Mutating a nanobody against a fungal Arf-GAP domain-containing protein

The target is an Arf-GAP domain-containing protein from fungi: MSINKIATERNQRTLLELVAQPGNDVCADCKSRNPRWASYSLGIFICMNCASIHRKMGTHISKVKSLTMDTWSKEQVEVMKSTGNVKSNAHFNPDETKHPPPTNMIDQERDSDLEKFIRLAYTPRSQIPV

The starting nanobody, numbered sequentially rather than by an antibody scheme: QVQLQQSGGGLVQAGGSLRLSCAASGRTSGFGYSGWFRQAPGKEREFVGGINWVAGTTTYADSVRGRFTISRDDAKATVYLQMNSLKPEDTAVYYCATKRGLEASRDPSGYSIWGQGTQVTVSS

Structure prediction before any mutation:
Amino acid sequence: MSINKIATERNQRTLLELVAQPGNDVCADCKSRNPRWASYSLGIFICMNCASIHRKMGTHISKVKSLTMDTWSKEQVEVMKSTGNVKSNAHFNPDETKHPPPTNMIDQERDSDLEKFIRLAYTPRSQIPV
Amino acid sequence: QVQLQQSGGGLVQAGGSLRLSCAASGRTSGFGYSGWFRQAPGKEREFVGGINWVAGTTTYADSVRGRFTISRDDAKATVYLQMNSLKPEDTAVYYCATKRGLEASRDPSGYSIWGQGTQVTVSS
Repeated sequence: MSINKIATERNQRTLLELVAQPGNDVCADCKSRNPRWASYSLGIFICMNCASIHRKMGTHISKVKSLTMDTWSKEQVEVMKSTGNVKSNAHFNPDETKHPPPTNMIDQERDSDLEKFIRLAYTPRSQIPV
Repeated sequence: QVQLQQSGGGLVQAGGSLRLSCAASGRTSGFGYSGWFRQAPGKEREFVGGINWVAGTTTYADSVRGRFTISRDDAKATVYLQMNSLKPEDTAVYYCATKRGLEASRDPSGYSIWGQGTQVTVSS
């Protein structure tokens, strides 16, 4: 077994342990259960649907990987270990009155509203007058 | 528009200490990671260290590990670089910079907001 394969398996095991912890075990954005993706630039665990929205926004906003299908560096795993959904949400989305769209909306309407919600949470606002 | 205002610096004898400050002029909710870089005359800008704004974890270049400490004050929106046991090779212009992503980066091109620079001169 190569050194790269050993490190990859260790990193994957660490991520799977982290995602099972309370707060990380639901998608940081839409709250669906059992996320299998993450943004290592934002320190959040997210579901596949939200991950695809993050990819659409671009790597200047969010850098996403699958917990199991992508290779993670030690530095990327360390971000996830030290951050997680609760701390990251508190930092990037402090307005607790904002909520993801309800799960009972039809998929197309929900995806559009969810994208708006995600962009508001993580995209820097334009210049604010002093 | 968020700006980074640096302060501190100056002339100090070898073995001395200095503290640099980097204050944001606006909201820091979009800050992921802040880094310190330095550039000596005729050299490329090099990473010194940085801090993750969410977790507070720090990373240091090998040349400064154990001598420099990075901290932040969230209320003042300020990052500090405490430099101890200074050596003449630490002489440089020091820059603070900030990026959105939480991951440490040694590459200056990943940073979107830069301070104006502060001269540090360490005499032998």

Every structure and every effect on binding described here is a computed estimate, plausible but not measured.

Round 1 makes Ser29Phe in the nanobody's CDR1 loop, and predicted affinity is essentially unchanged. The serine takes part in a backbone hydrogen bond with target His91, whereas the phenylalanine rests against target Arg125. One contact appears to be traded for another of similar worth, and the starting sequence remains the working design.

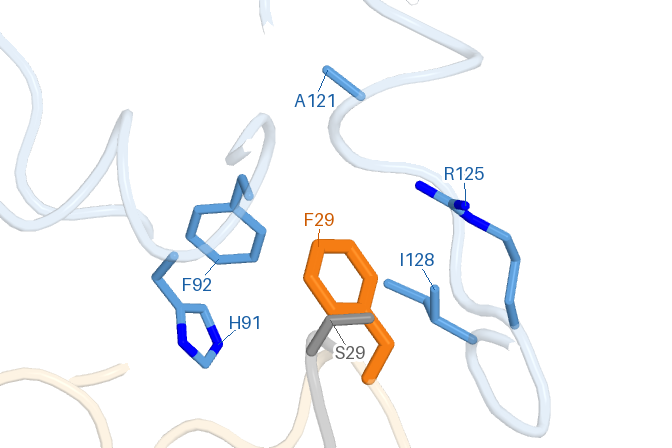
Ser29Phe, with the old side chain in gray, the new one in orange, and target residues including His91, Phe92 and Arg125 in blue. The close-ups each come from a single predicted structure, whose polar contacts are dashed; only those that persist from model to model count as bonds in the text.

Round 2 tries Val54Arg in CDR2, and predicted affinity falls sharply. The valine sits against Thr83, Lys87 and His91 on a helical part of the target. With arginine, the nanobody has no reliably predicted placement. A long, positively charged side chain probably suits this spot poorly, both for its size and because target Lys87 carries the same charge. Valine stays.

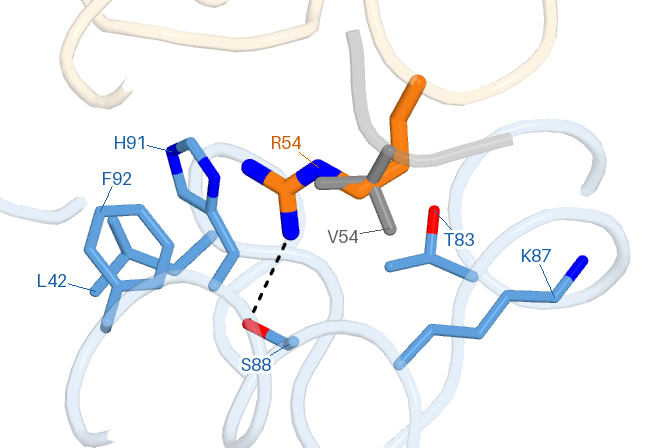
Val54Arg beside target Thr83, Lys87, Ser88 and His91.

In round 3, Arg100Lys in CDR3 has a negative predicted effect. The arginine donates hydrogen bonds to the backbone of target His60 and Tyr122 and leans on target Pro124, while the lysine only grazes these residues. Both side chains are positive, so charge alone seems insufficient. Arginine's flat guanidinium group can bridge separate backbone carbonyls in a way that lysine's amine cannot easily copy. The mutation is dropped.

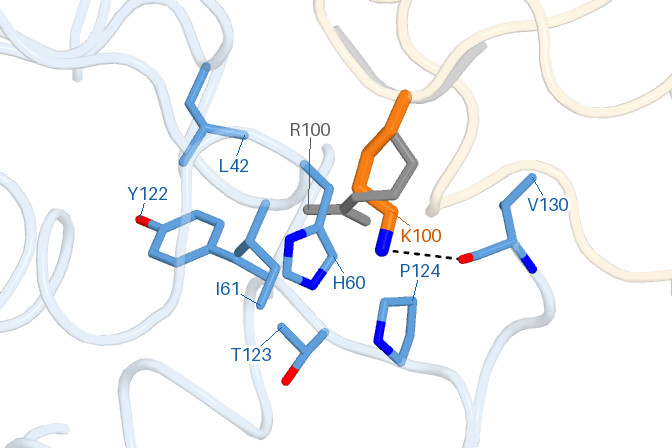
Arg100Lys among target His60, Ile61, Tyr122 and Pro124.

Round 4 combines Asn52Gln + Gly101Ser, and predicted affinity rises. In CDR2, Asn52 hardly reaches target Ser82 and Thr83, but glutamine, longer by a methylene group, forms a hydrogen bond with that serine. In CDR3, Gly101 only brushes target Ser41, and the new serine settles against it.

Elsewhere, binder Thr28 gains a backbone hydrogen bond with target His91 and binder Val54 reaches target Ser88, while binder Glu103 loses its contact with target Ser41. Both mutations plausibly close small gaps, but neither is tested alone, so the credit belongs to the pair. Both enter the working design.

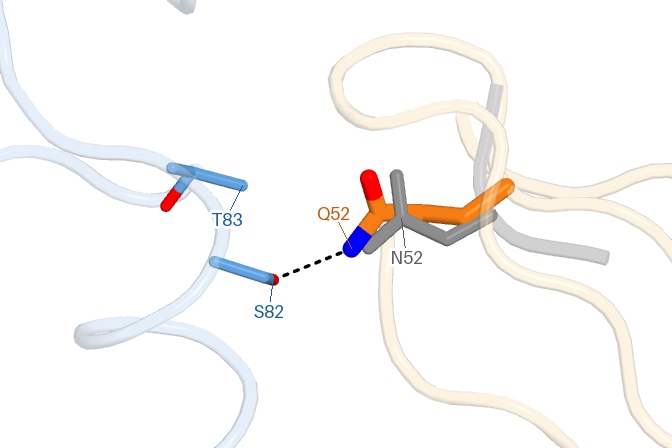
Asn52Gln next to target Ser82 and Thr83.

Round 5 applies Ser29Phe to this new working design, and the predicted effect is strongly negative. Here the serine only skims target His91, Phe92 and Pro94. The phenylalanine makes firmer contact with that proline, but the recently gained contacts of binder Thr28 with target His91 and of binder Val54 with target Ser88 disappear. Accommodating the ring seems to cost more than it returns, and it is not kept. A mutation that is neutral in one background need not be neutral in another.

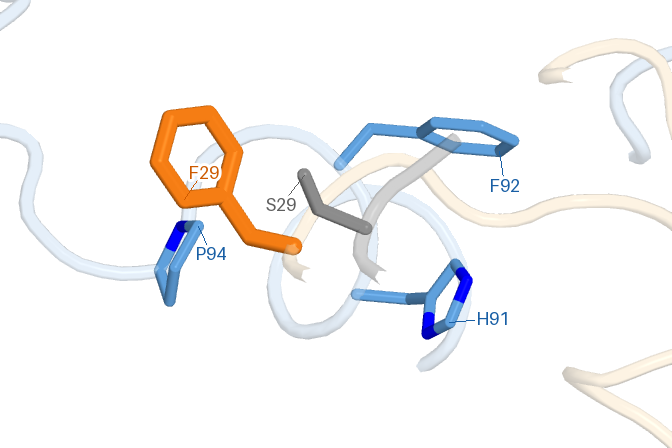
Ser29Phe with target His91, Phe92 and Pro94.

With Leu102Thr in round 6, predicted affinity falls steeply. This CDR3 leucine pairs its backbone with that of target Ser41 through a hydrogen bond, and it nestles against target Ser41, Leu42, Val79 and Phe92, a largely hydrophobic patch. The threonine variant yields no dependable model of the complex. Threonine is shorter, more polar and branched close to the backbone, so it may both cover the patch poorly and disturb the loop. Leucine is retained.

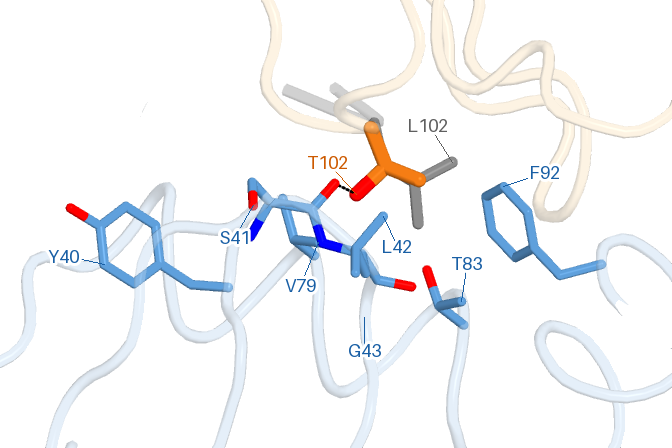
Leu102Thr facing target Ser41, Leu42, Val79 and Phe92.

Round 7 tests Leu102Ala, and predicted affinity falls, though less than with threonine. Alanine preserves the backbone hydrogen bond with target Ser41 and still touches target Val79, but no longer reaches target Leu42 or Phe92. Binder Thr28 and Phe31 lose their hydrogen bonds with target His91, and binder Val54 parts from target Ser88. A new contact between binder Glu103 and target Glu75 does not make up the difference. The leucine side chain, which stays, appears to help seat the other loops as well as its own.

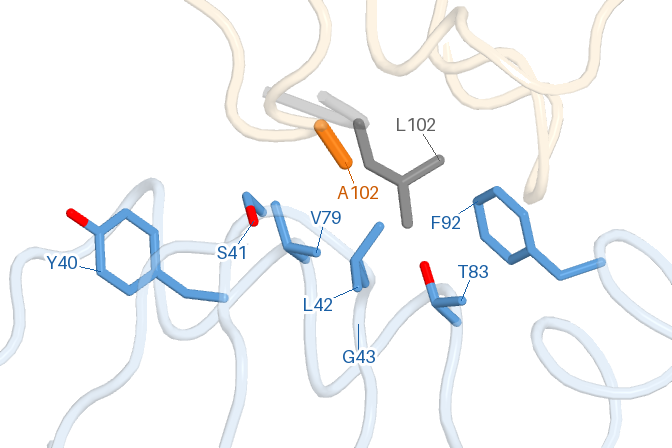
Leu102Ala with target Ser41, Leu42, Val79 and Phe92.

Leu102Trp, in round 8, has a large negative predicted effect and is discarded. The position of the nanobody becomes uncertain, so there are no trustworthy new contacts to compare with leucine's. Tryptophan offers plenty of hydrophobic surface, but its rigid double ring is probably too large for the space by target Leu42, Val79 and Phe92.

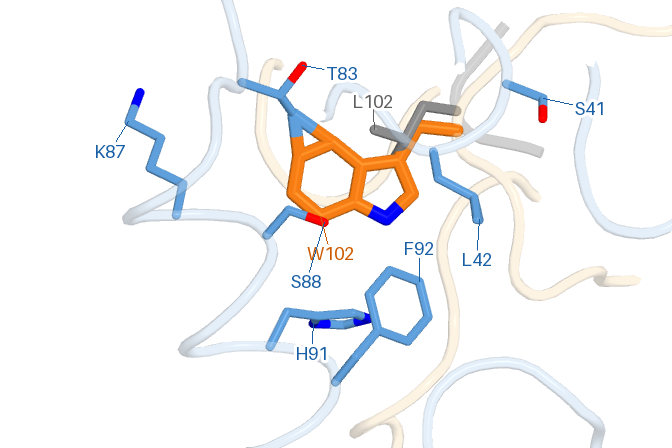
Leu102Trp near target Leu42, Thr83, His91 and Phe92.

Round 9 makes Ser101Tyr, and predicted affinity falls a long way. Like the serine, the tyrosine contacts target Ser41. It also extends to target His60 and Lys63 and forms hydrogen bonds with the backbone of target Thr59 and His60. However, binder Leu102 loses target Phe92, and binder Val54 loses target Ser88. The larger residue may win its own contacts by pulling more valuable ones apart, which is a reason to inspect the whole interface after any mutation. Serine remains.

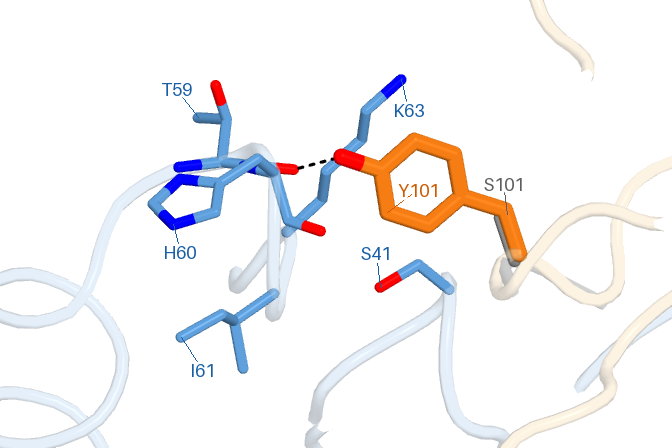
Ser101Tyr alongside target Ser41, Thr59, His60 and Lys63.

Round 10 makes Gly30Trp in CDR1, and the predicted effect is positive. The glycine has no consistent contact with the target, whereas the tryptophan lies against target Pro124. Aromatic rings often pair well with the ring of proline, and this one probably covers surface that glycine cannot reach. Binder Arg100 gives up that same proline and meets target Leu42, while binder Val54 gains contact with target Phe92. Trp30 joins Gln52 and Ser101 in the working design.

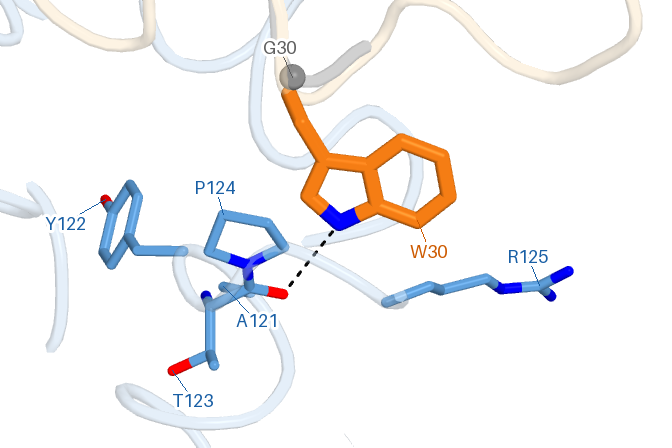
Gly30Trp beside the target stretch from Ala121 to Arg125, including Pro124.

In round 11, Leu102Lys + Glu103Gly makes predicted affinity fall sharply. Before the change, the leucine occupies its hydrophobic patch, and the glutamate rests on target Tyr40 and forms a salt bridge with target Lys63. Afterward, no binding arrangement is predicted with confidence. Placing a charge on a nonpolar surface and deleting a salt bridge could each be costly, and their shares cannot be separated here. Neither mutation is carried forward.

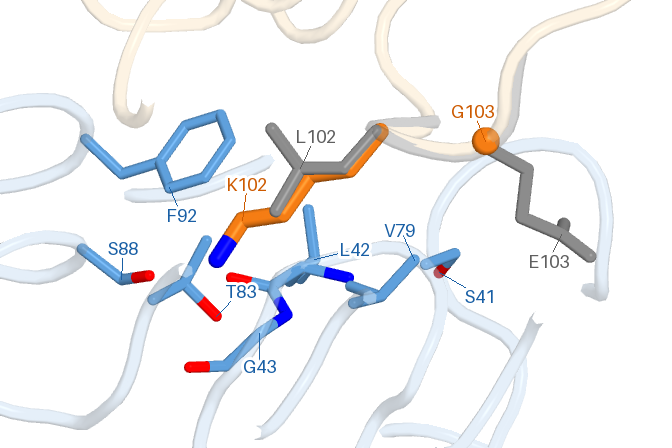
Leu102Lys + Glu103Gly laid onto the earlier design's pose, with target Ser41, Leu42, Val79 and Phe92.

Round 12 returns to Ser29Phe, now next to binder Trp30, and predicted affinity falls. In this background the serine sits against target Phe92, while the phenylalanine finds no stable partner and the nanobody shifts on the target. Binder Trp30 picks up target Phe92 and Thr123, and binder Arg100 regains target Pro124, but binder Thr28 and Trp53 both lose their hold on target His91. The Thr28 hydrogen bond is also lost in round 5, which suggests that the ring disturbs how CDR1 meets this histidine. The working design keeps serine.

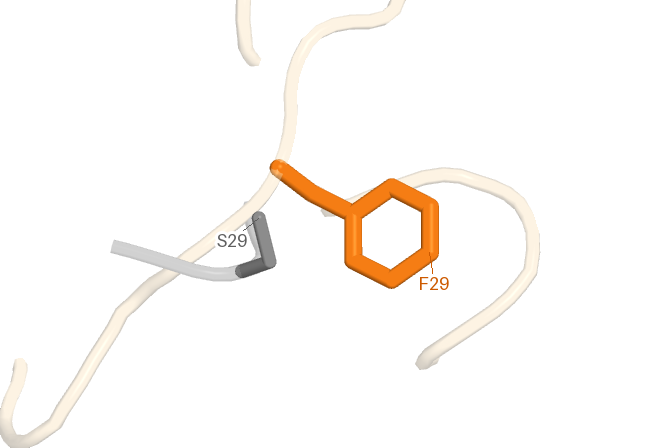
Ser29Phe, with the old binder laid onto the new pose and no target residue close enough to be drawn.

For Phe31Trp + Val54Phe in round 13, the predicted effect is strongly negative. Binder Phe31 has a backbone hydrogen bond with target His91, and binder Val54 is by now surrounded by target Thr83, Lys87, Ser88, His91 and Phe92. With both enlarged, the complex cannot be modelled reliably. Crowding at binder position 54 would agree with the arginine result in round 2, although the tryptophan may also contribute. The pair is set aside.

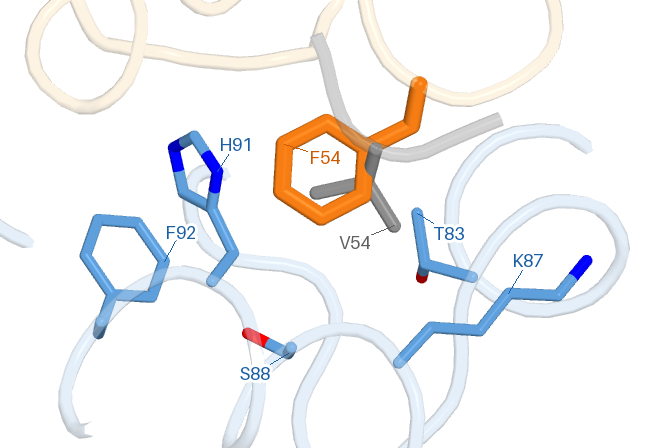
Val54Phe among target Thr83, Lys87, Ser88, His91 and Phe92.

Round 14 tries Leu102Gln, and predicted affinity falls. Glutamine keeps the backbone pairing with target Ser41 and still lies against target Ser41 and Leu42, but it loses target Val79 and Phe92. The salt bridge from binder Glu103 to target Lys63 also goes. New hydrogen bonds, from binder Ser29 to target His91 and from binder Arg100 to target Ile61, do not compensate. Glutamine is close to leucine in size, so its polar tip is the likely mismatch. Leucine stays in place.

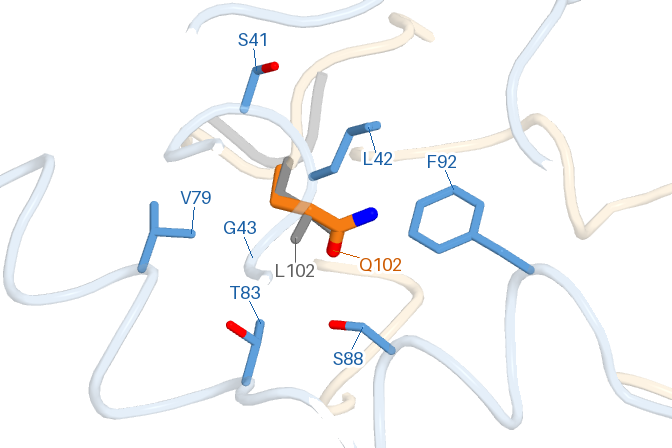
Leu102Gln facing target Ser41, Leu42, Val79 and Phe92.

Ser101Asn, in round 15, has a negative predicted effect. Both side chains touch target Ser41, and the differences lie with their neighbors: binder Arg100 loses contact with target Leu42 and Ile61, and binder Leu102 with target Phe92. Tyrosine at this position breaks that same leucine contact, so residues larger than serine may push CDR3 out of its close fit. The mutation is not adopted.

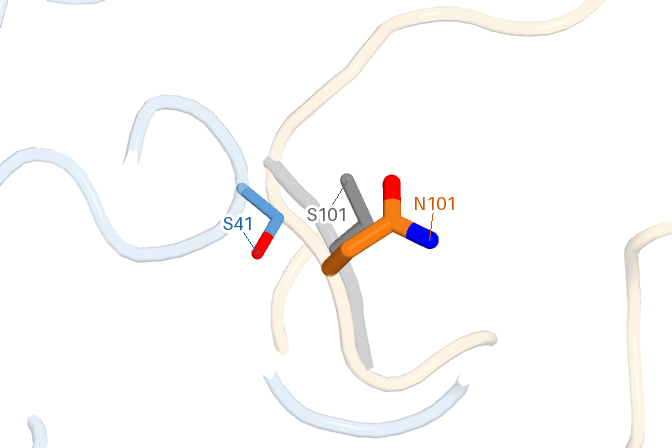
Ser101Asn next to target Ser41.

Round 16 tests Lys99Arg in CDR3, and predicted affinity rises. The lysine makes no lasting contact with the target, and the arginine lies near target Lys63, a like charge that would ordinarily be unfavorable. Its own contacts therefore do not explain the result. Neighboring binder Arg100 gains a hydrogen bond to the backbone of target Ile61, so an indirect effect on loop shape is possible. Arg99 is added to the working design.

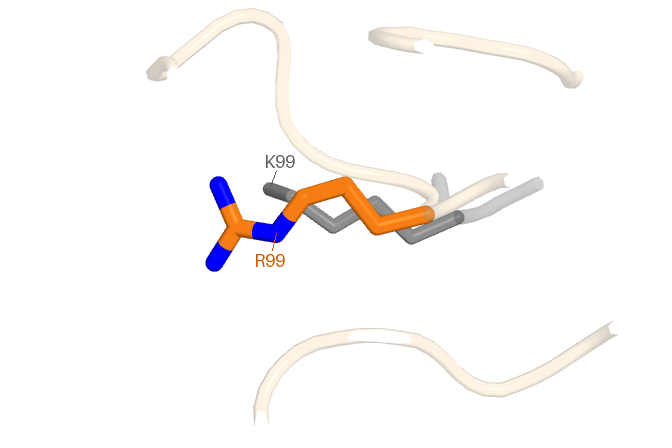
Lys99Arg, with no target residue near enough to be drawn.

Round 17 pairs Phe31Ser + Ala55Gly, and the predicted effect is negative. Serine preserves the backbone hydrogen bond with target His91. In CDR2, the alanine rests on target Ser82, whereas glycine, lacking the methyl group, makes only glancing contact there. Binder Val54 also loses target Phe92, and binder Arg100 loses its hydrogen bond to target Ile61. Trimming these side chains may loosen the loops, though neither mutation can be blamed individually. Both are dropped.

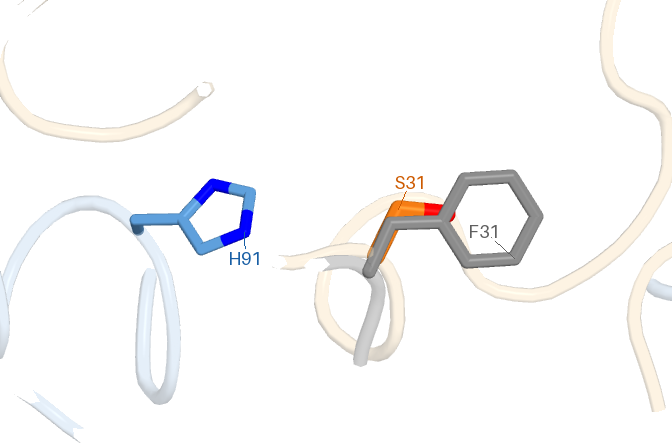
Phe31Ser beside target His91.

With Arg27His in round 18, predicted affinity holds about level. This CDR1 arginine lies close to target Arg125, another positive charge. Histidine removes that pairing and lightly brushes target Gln127 and Pro129. The apparent repulsion probably costs little, perhaps because water screens it, and the working design is left as it is.

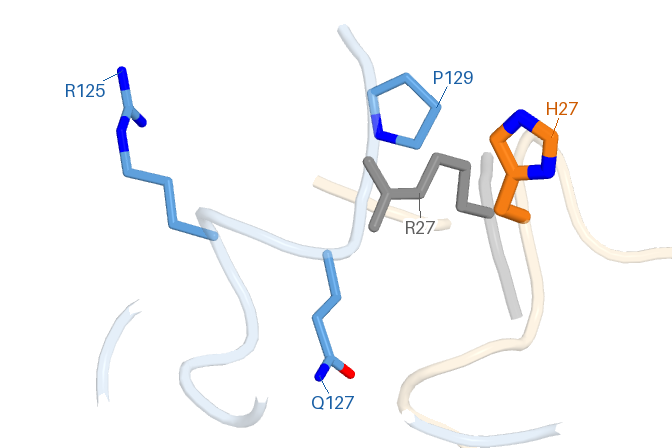
Arg27His with target Arg125, Gln127 and Pro129.

The best design overall carries Gly30Trp + Asn52Gln + Lys99Arg + Gly101Ser. Its predicted affinity is far above that of the starting nanobody, and its interface is modelled with confidence.

Its sequence is: QVQLQQSGGGLVQAGGSLRLSCAASGRTSWFGYSGWFRQAPGKEREFVGGIQWVAGTTTYADSVRGRFTISRDDAKATVYLQMNSLKPEDTAVYYCATRRSLEASRDPSGYSIWGQGTQVTVSS

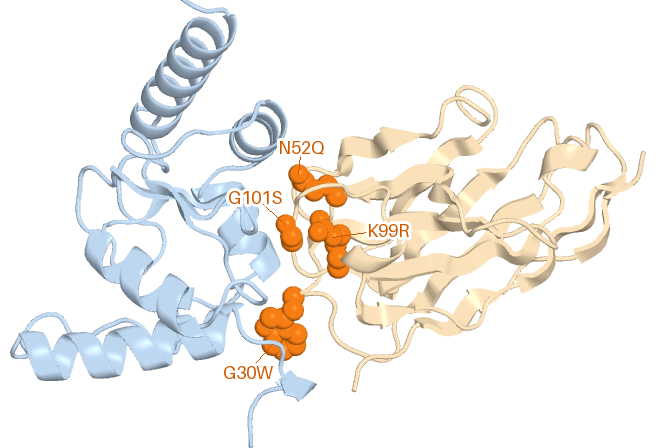
The whole final complex, with the target in pale blue, the binder in pale orange, and the side chains that differ from the start as orange spheres.

Against this target, the predictions favor a binder anchored by Leu102 and Arg100 in CDR3. Position 102 calls for a medium-sized hydrophobic side chain that covers target Leu42, Val79 and Phe92 while its backbone pairs with target Ser41. Position 100 does better with arginine than lysine, and in the final model it bonds to the backbone of target Ile61 and Tyr122. Around these anchors, the favored binder residues are a small serine at 101 and, for less clear reasons, arginine at 99. Binder Glu103 rests on target Tyr40, but its value is never tested alone.

In CDR2, the predictions favor a compact valine at 54 against the target's helical surface, with Gln52 and Ala55 meeting target Ser82, although the evidence for those two comes from paired mutations. In CDR1, they favor tryptophan at 30 against target Pro124 and intact backbone hydrogen bonds from binder Thr28 and Phe31 to target His91. They disfavor smaller, polar or much larger residues at binder position 102, bulk or positive charge at 54, larger side chains at 101, and phenylalanine at 29 once the surrounding contacts have formed. Added size tends to raise predicted affinity where it closes a gap and leaves the anchoring contacts in place.